User: What surface does this minibinder cover on the cold shock-like protein CspB from Bacillus cereus?

Target: MNGKVKWFNNEKGFGFIEMEGSEDVFVHFSAIQSDGYKALEEGQEVSFDITEGNRGPQAANVAKL

Starting binder: SNEESRREIEETIEAIEKIMRLLENGLVDRARGFMRLLKLAFRLERLAKETKLSKKRRKEVDKVIERGFEFAEKLIAEDEAAEQQ

In silico complex, binder last:
């Protein structure tokens, strides 16, 4: 599924992704699929999967588009 | 206005401190509380950037923002440790 990074704290390595018609989804830097830097920027479009975690739904397999 | 933004800062600080206490004591749903803490901390960060504050007050506000993010980081670490048992 696709969404847009609403905000992300690069120092702490987490933030959330917004989707049309859905609640925001938590993203941790470890979920980012990257050969390079594991950081996201506000407004970055991403594809991702949703998994269930101890803190509710969270993003997995996050790829920058 | 700057007065309005300062009021919003105070309200956001109070909300951050309250949600951290609720999370610590298990008095709020963990998923909902975690997301609320993150959104409040980012809101406070943006308010602080947009608001004219004394040097002393800015330092105080920055400490609250950092505590909020550190608290969220601790919750993540706790959950990861529990998952590895």
């Amino acid at each position: 599924m696709n969404g847009k990074v609403k905000w992300f704290n690069n120092e702490k390595g987490f933030g959330f992704i917004e989707m049309e018609g859905s609640e925001d989804v938590f993203v941790h830097f470890s979920a980012i699929q990257s050969d390079g830097y594991k950081a996201l920027e506000e407004g970055q479009e991403v594809s991702f999967d949703i998994t269930e975690g101890n803190r509710g739904p969270q993003a997995a397999n996050v790829a920058k588009l | 206005s700057n007065e309005e933004s300062r009021r919003e800062i105070e309200e956001t600080i109070e909300a951050i401190e309250k949600i951290m206490r609720l999370l610590e004591n298990g008095l709020v749903d963990r998923a909902r509380g975690f997301m609320r803490l993150l959104k409040l901390a980012f809101r406070l960060e943006r308010l602080a950037k947009e608001t004219k504050l004394s040097k002393k007050r800015r330092k105080e506000v920055d400490k609250v923002i950092e505590r909020g993010f550190e608290f969220a980081e601790k919750l993540i670490a706790e959950d990861e440790a529990a998952e590895q048992q």

Model: It covers an aromatic patch on the target's strands, made of W7, F14, F16 and F26 and bordered by the charged loop residues K12, D24 and R55. Binder helix 2 lays F34, M35, L38 and F42 across the patch and pairs K39 with target D24. Helix 3 adds F69 and I76, with E66 and E73 bridging to target K12 and D79 to target R55. All structures and outcomes here are predicted, and none comes from measurement.

User: Does F42Y+I65V+E66M damage the interface?

Model: No, binding is predicted to hold. The starting design remains the baseline, the best design so far, on which each variant is built. Binder Y42 rests against target W7 as phenylalanine does, and position 65 makes no lasting target contact. M66 gives up the salt bridge to target K12, but binder E70 forms one, which may compensate.

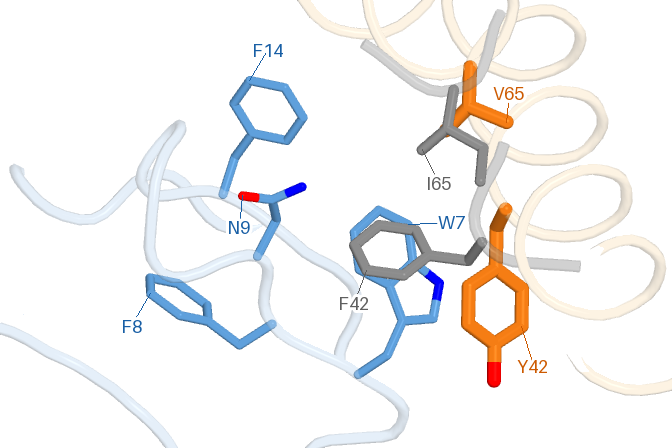
F42Y and I65V near target W7, F8, N9 and F14, with old side chains gray, new ones orange and target residues blue. Only one of the repeated predictions is pictured each time, with dashes for its possible hydrogen bonds; the description keeps to bonds found in a majority of the models.

User: Is the F42D+E70D+L75M variant a stronger binder?

Model: No, it is predicted to bind about as well, so the baseline stays. Binder D42 still meets target W7 and adds a hydrogen bond, D70 bridges to target K12, and M75 loses a faint contact with target R55. Binder M35 and K39 lose some packing, so gains and losses may cancel.

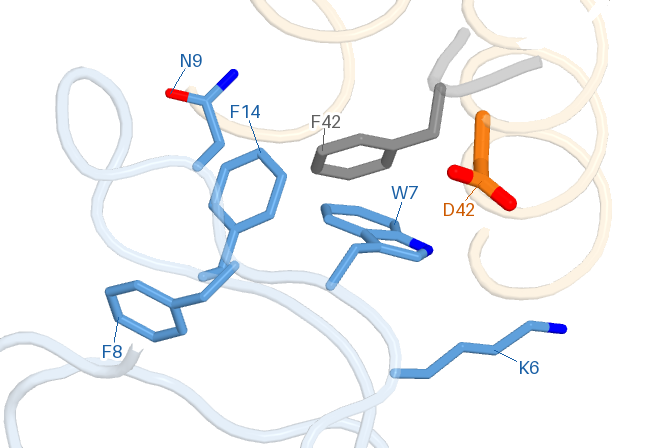
F42D beside target K6, W7 and F14.

User: After E83N, does the binder attach better?

Model: No, modelled attachment is about as before, and the mutation is not kept. Either side chain hydrogen-bonds to target N54 from the end of helix 3, so that contact appears not to need a charge.

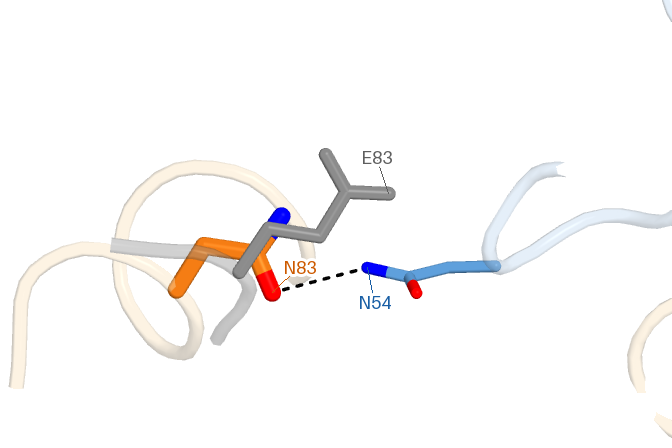
E83N beside target N54.

User: Does E3M+I19M+E70D harm the interface?

Model: No, it is predicted to benefit binding and becomes the baseline. Binder E70 only grazes target K12, whereas the shorter D70 forms a salt bridge with it. Positions 3 and 19, on helix 1, make no lasting target contact. The bridge is a plausible contributor, but E70D also appears in the neutral F42D+E70D+L75M, and its effect is not isolated.

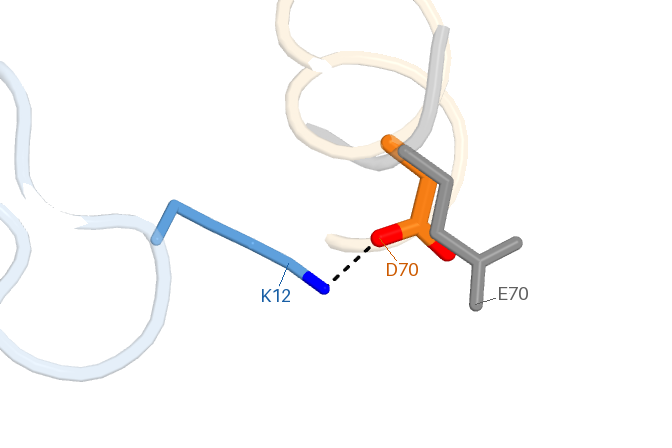
E70D beside target K12.

User: Is the F42W variant a stronger binder?

Model: Yes, it is predicted to be stronger, and W42 joins the baseline. This helix 2 position keeps its contacts with target W7 and F16 and now reaches target K6. The broader indole ring probably covers more of this edge of the patch.

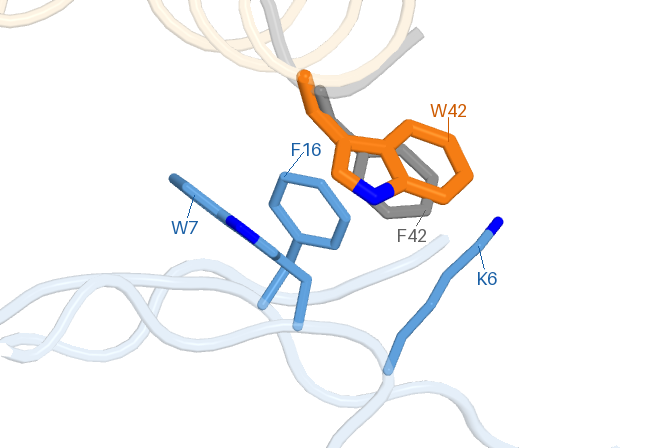
F42W among target K6, W7 and F16.

User: Does the binder attach better after R30Y+A31Q+D70Y?

Model: No, it is expected to attach less well, so the baseline stands. Binder Y30 and Q31 make more contact with the target loop from N54 to G56, but Y70 loses the salt bridge to target K12, and binder W42 leaves target F16. The lost charge pair may matter, though the mutations cannot be separated.

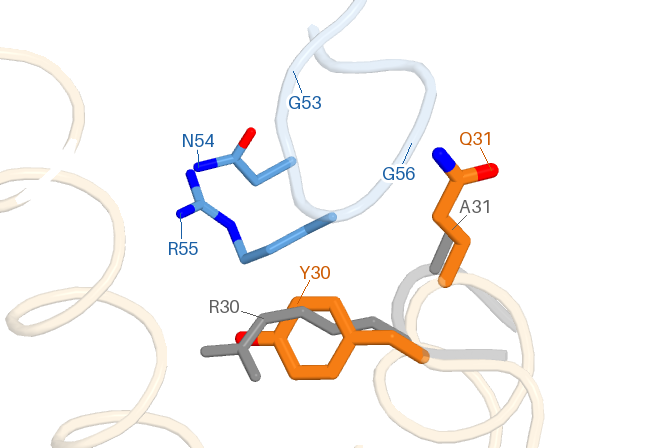
A31Q and R30Y beside target N54, R55 and G56.

User: Does I76E damage the interface?

Model: Yes, predicted binding suffers greatly, and I76 stays. From helix 3, the isoleucine nestles among target F14, F26, H28 and R55. Glutamate still touches H28 and bridges to R55, but loses both phenylalanines. A salt bridge seems a poor trade for nonpolar cover over these rings.

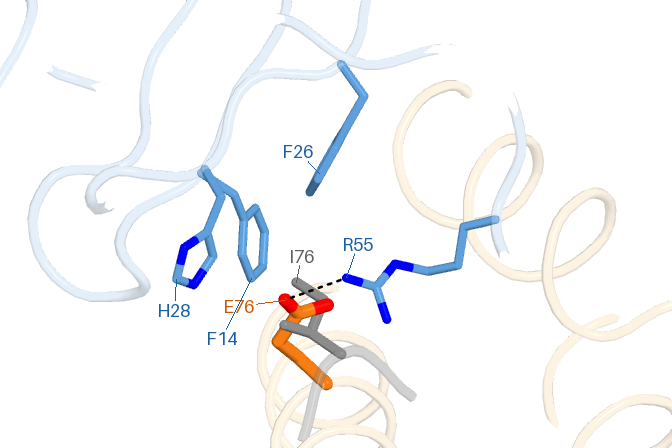
I76E among target F14, F26, H28 and R55.

User: Is M35V a stronger binder?

Model: No, its computed binding is about the same, and the baseline keeps M35. On helix 2, methionine touches target F16 and D24, while valine reaches only F16. A smaller nonpolar side chain appears sufficient here.

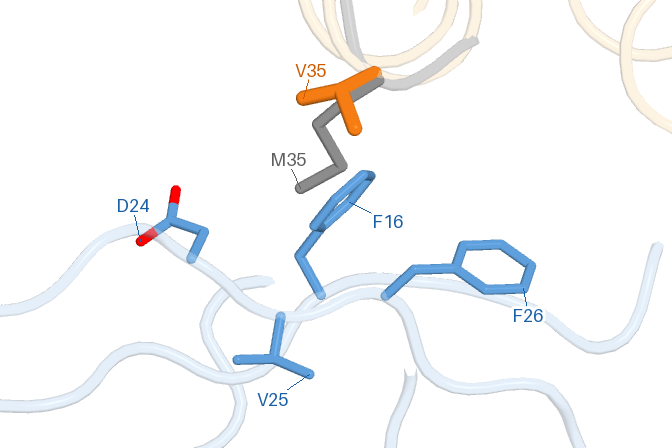
M35V near target F16, D24, V25 and F26.

User: With D79Y, does the binder attach better?

Model: No, it is predicted to attach less well, so D79 stays. This helix 3 aspartate lies against target N54 and R55 and pairs with the arginine's charge. Tyrosine still touches R55 and makes a backbone hydrogen bond, but the salt bridge goes, and binder F34 and I76 also lose R55. The acid may hold that arginine where its neighbours can use it.

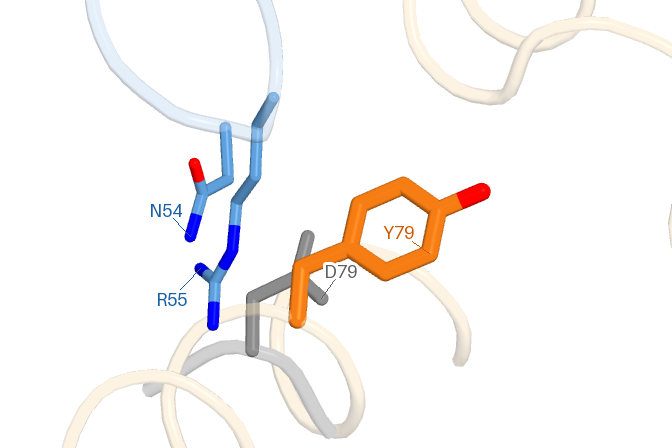
D79Y beside target N54 and R55.

User: Does F69L hurt the interface?

Model: No, binding is predicted to benefit, and L69 enters the baseline. Leucine touches target W7, K12 and F14 just as phenylalanine does, and nearby binder A72 now reaches target F14. The smaller side chain may let helix 3 settle more snugly.

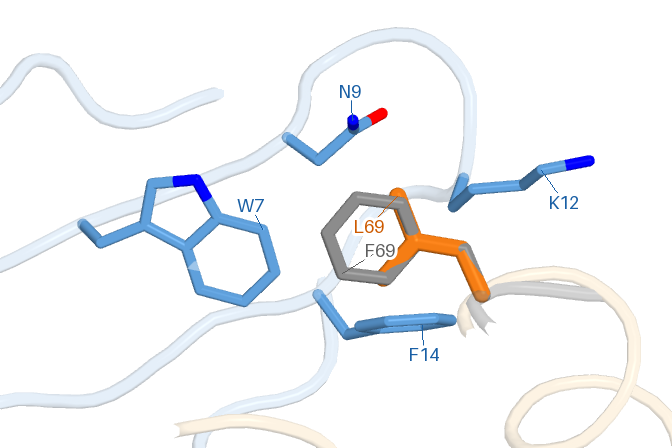
F69L among target W7, N9, K12 and F14.

User: Is the M35W variant a stronger binder?

Model: No, it is predicted to be weaker and is dropped. Tryptophan keeps methionine's contacts with target F16, D24 and V25 and adds F26, while binder D79 loses its packing against target R55. The contacts do not clearly explain the decline, though the ring may be too bulky for a site that accepts valine.

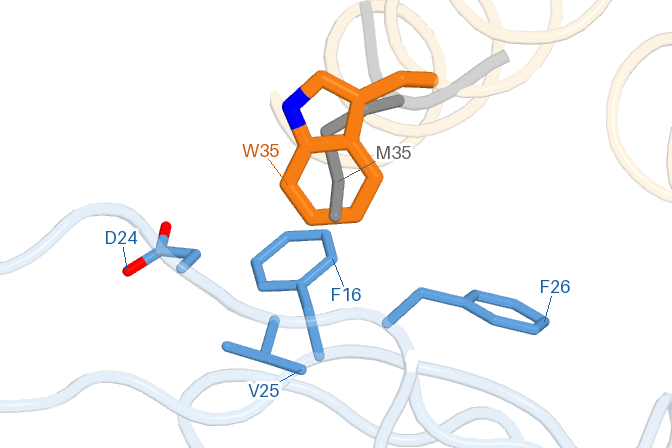
M35W near target F16, D24, V25 and F26.

User: After F34Q+R46K+E66W, does the binder attach better?

Model: No, modelled attachment is far poorer, and the baseline stays. Beforehand, binder F34 leans on target F26 and R55, E66 bridges to target K12, and R46 has no lasting partner. The variant cannot be placed reliably on the target, so its contacts are unknown. Removing an aromatic ring and an acid together could account for the drop.

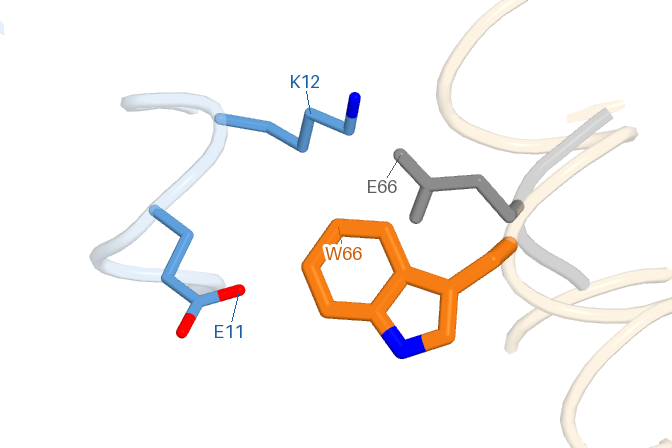
E66W near target E11 and K12.

User: Does S5N+R32K+A72I damage the interface?

Model: No, predicted binding benefits slightly, and all three mutations join the baseline. Binder positions 5 and 32 do not engage the target. I72 offers target F14 more nonpolar surface than alanine, binder E73 now lies against target K12 and F14, and binder E66 is no longer close to the like-charged target E11. A72I is the most direct candidate, but is not tested alone.

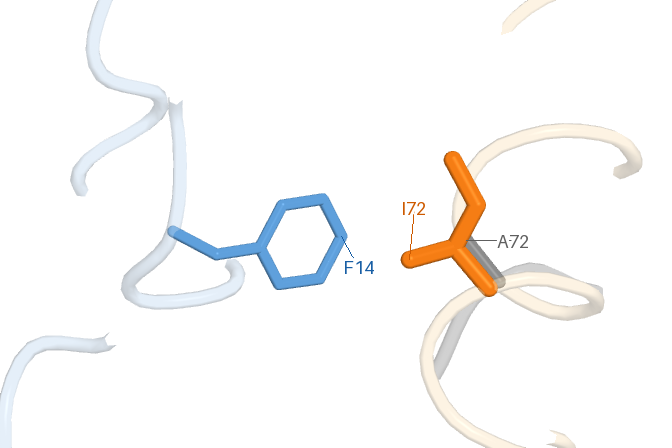
A72I beside target F14.

User: Is L38P a stronger binder?

Model: No, it is predicted to be far weaker, and L38 stays. The leucine sits centrally, against target W7, F14, F16 and F26, while proline retains only F26. Proline also lacks the backbone hydrogen that a helix uses for bonding, so it probably distorts helix 2.

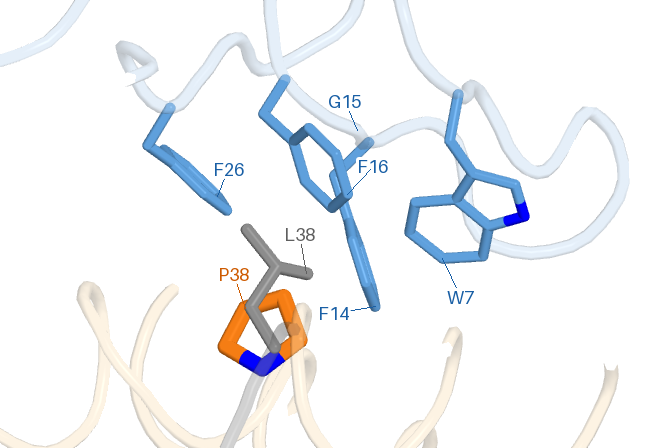
L38P among target W7, F14, F16 and F26.

User: Does the binder attach better with I72V?

Model: No, it is expected to attach about as before, and I72 remains. Both branched side chains touch target F14, so isoleucine's extra carbon seems to add little.

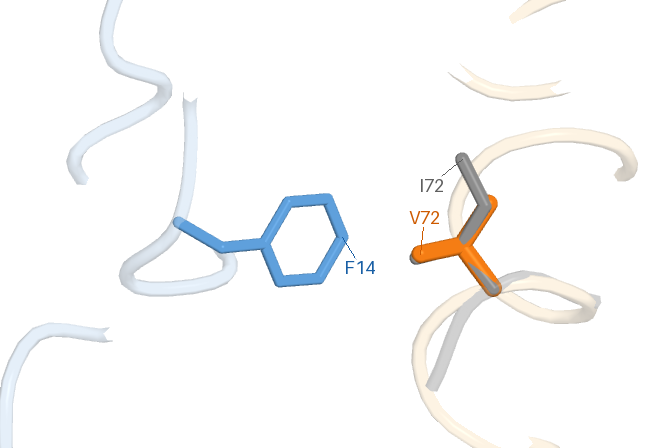
I72V beside target F14.

User: Does K55E+L69F+A82E harm the interface?

Model: No, computed binding holds, and the baseline is unchanged. Binder position 55 stays out of contact, F69 meets target W7, K12 and F14 as leucine does, and E82 gains a hydrogen bond to target N54. Binder I76 loses target F14. Since F69L helps on its own, the other mutations may offset its reversal, or the preference may fade with I72 nearby.

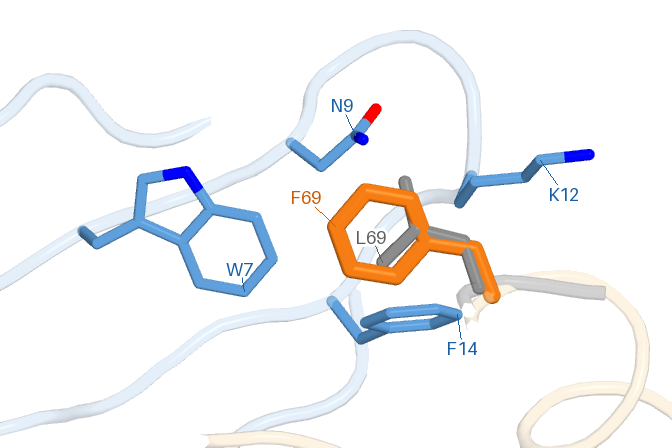
L69F among target W7, N9, K12 and F14.

User: Is the L75M variant a stronger binder?

Model: Yes, slightly stronger in the prediction, and it becomes the baseline. Leucine and methionine both merely brush target R55 from helix 3, so the contacts do not explain the gain.

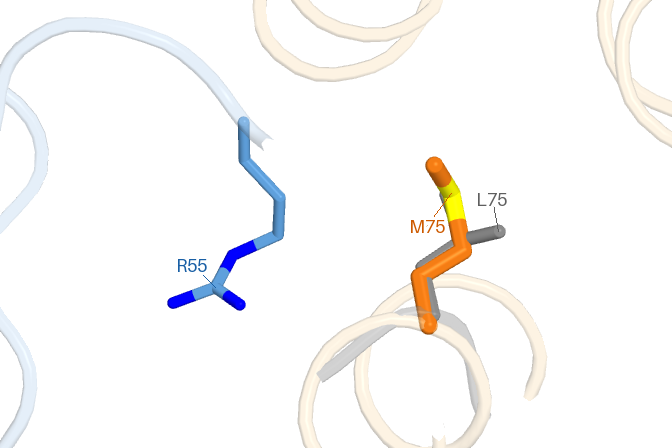
L75M near target R55.

User: After F34W, does the binder attach better?

Model: No, it is predicted to attach far less well, so F34 stays. Tryptophan keeps target F26 and R55 and adds a hydrogen bond to the R55 backbone. However, binder A31 loses target R55, and binder M35 shifts from target V25 and F26 to F16. The larger ring probably displaces its helix 2 neighbours.

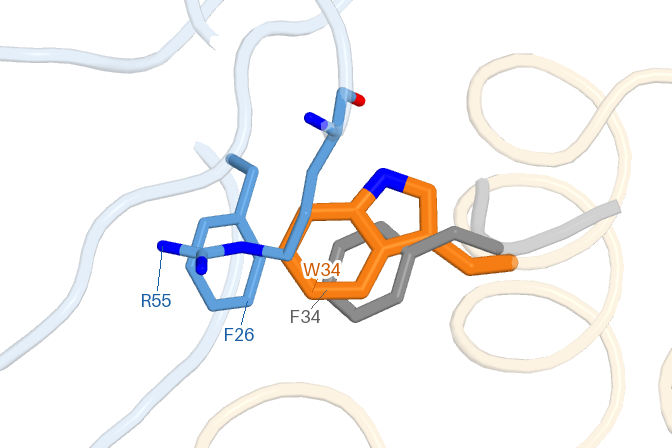
F34W beside target F26 and R55.

User: Does W42Y damage the interface?

Model: No, binding is expected to hold, and the baseline keeps W42. Tyrosine reaches target K6, W7 and F16 just as tryptophan does, suggesting that either ring can cover this edge.

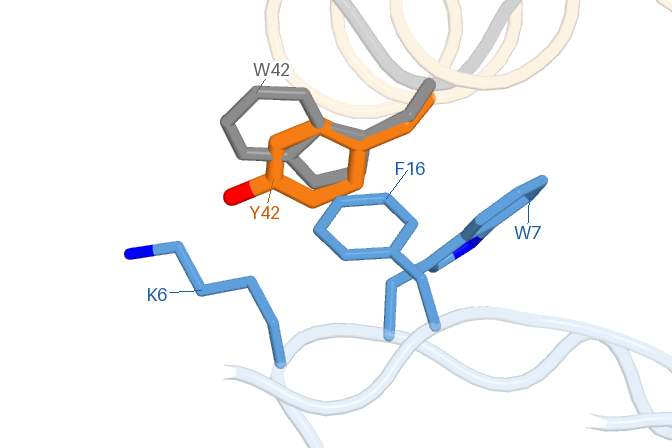
W42Y among target K6, W7 and F16.

User: Which design is best overall?

Model: The baseline carrying E3M+S5N+I19M+R32K+F42W+F69L+E70D+A72I+L75M is best. It is predicted to bind far better than the start, with a confidently modelled interface.

Final binder: SNMENRREIEETIEAIEKMMRLLENGLVDRAKGFMRLLKLAWRLERLAKETKLSKKRRKEVDKVIERGLDFIEKMIAEDEAAEQQ

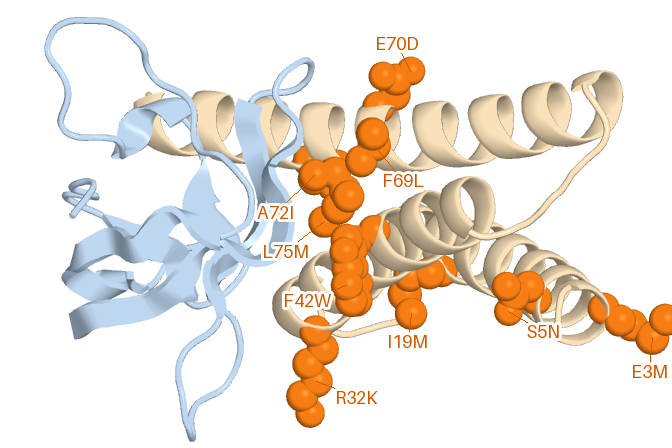
The final complex, with the target pale blue, the binder pale orange and side chains that differ from the start as orange spheres.

User: What does this target want from a binder?

Model: The predictions favor a closely fitted nonpolar core over the target's aromatic patch, carried by binder F34, L38 and I76. Around it, they favor tryptophan or tyrosine at binder position 42, methionine or valine at 35, and isoleucine or valine at 72. Leucine suits 69, although that preference may depend on its neighbours.

At the rim, they favor complementary charges: binder D79 for target R55, acids at binder 66, 70 and 73 for target K12, and binder K39 for target D24. The bridge from 66 appears replaceable, whereas exchanging D79 for tyrosine costs predicted binding.

They disfavor proline at binder position 38, glutamate at 76 and tryptophan at 34 or 35. In these models, an added hydrogen bond or salt bridge does not make up for disturbed packing over the aromatic patch.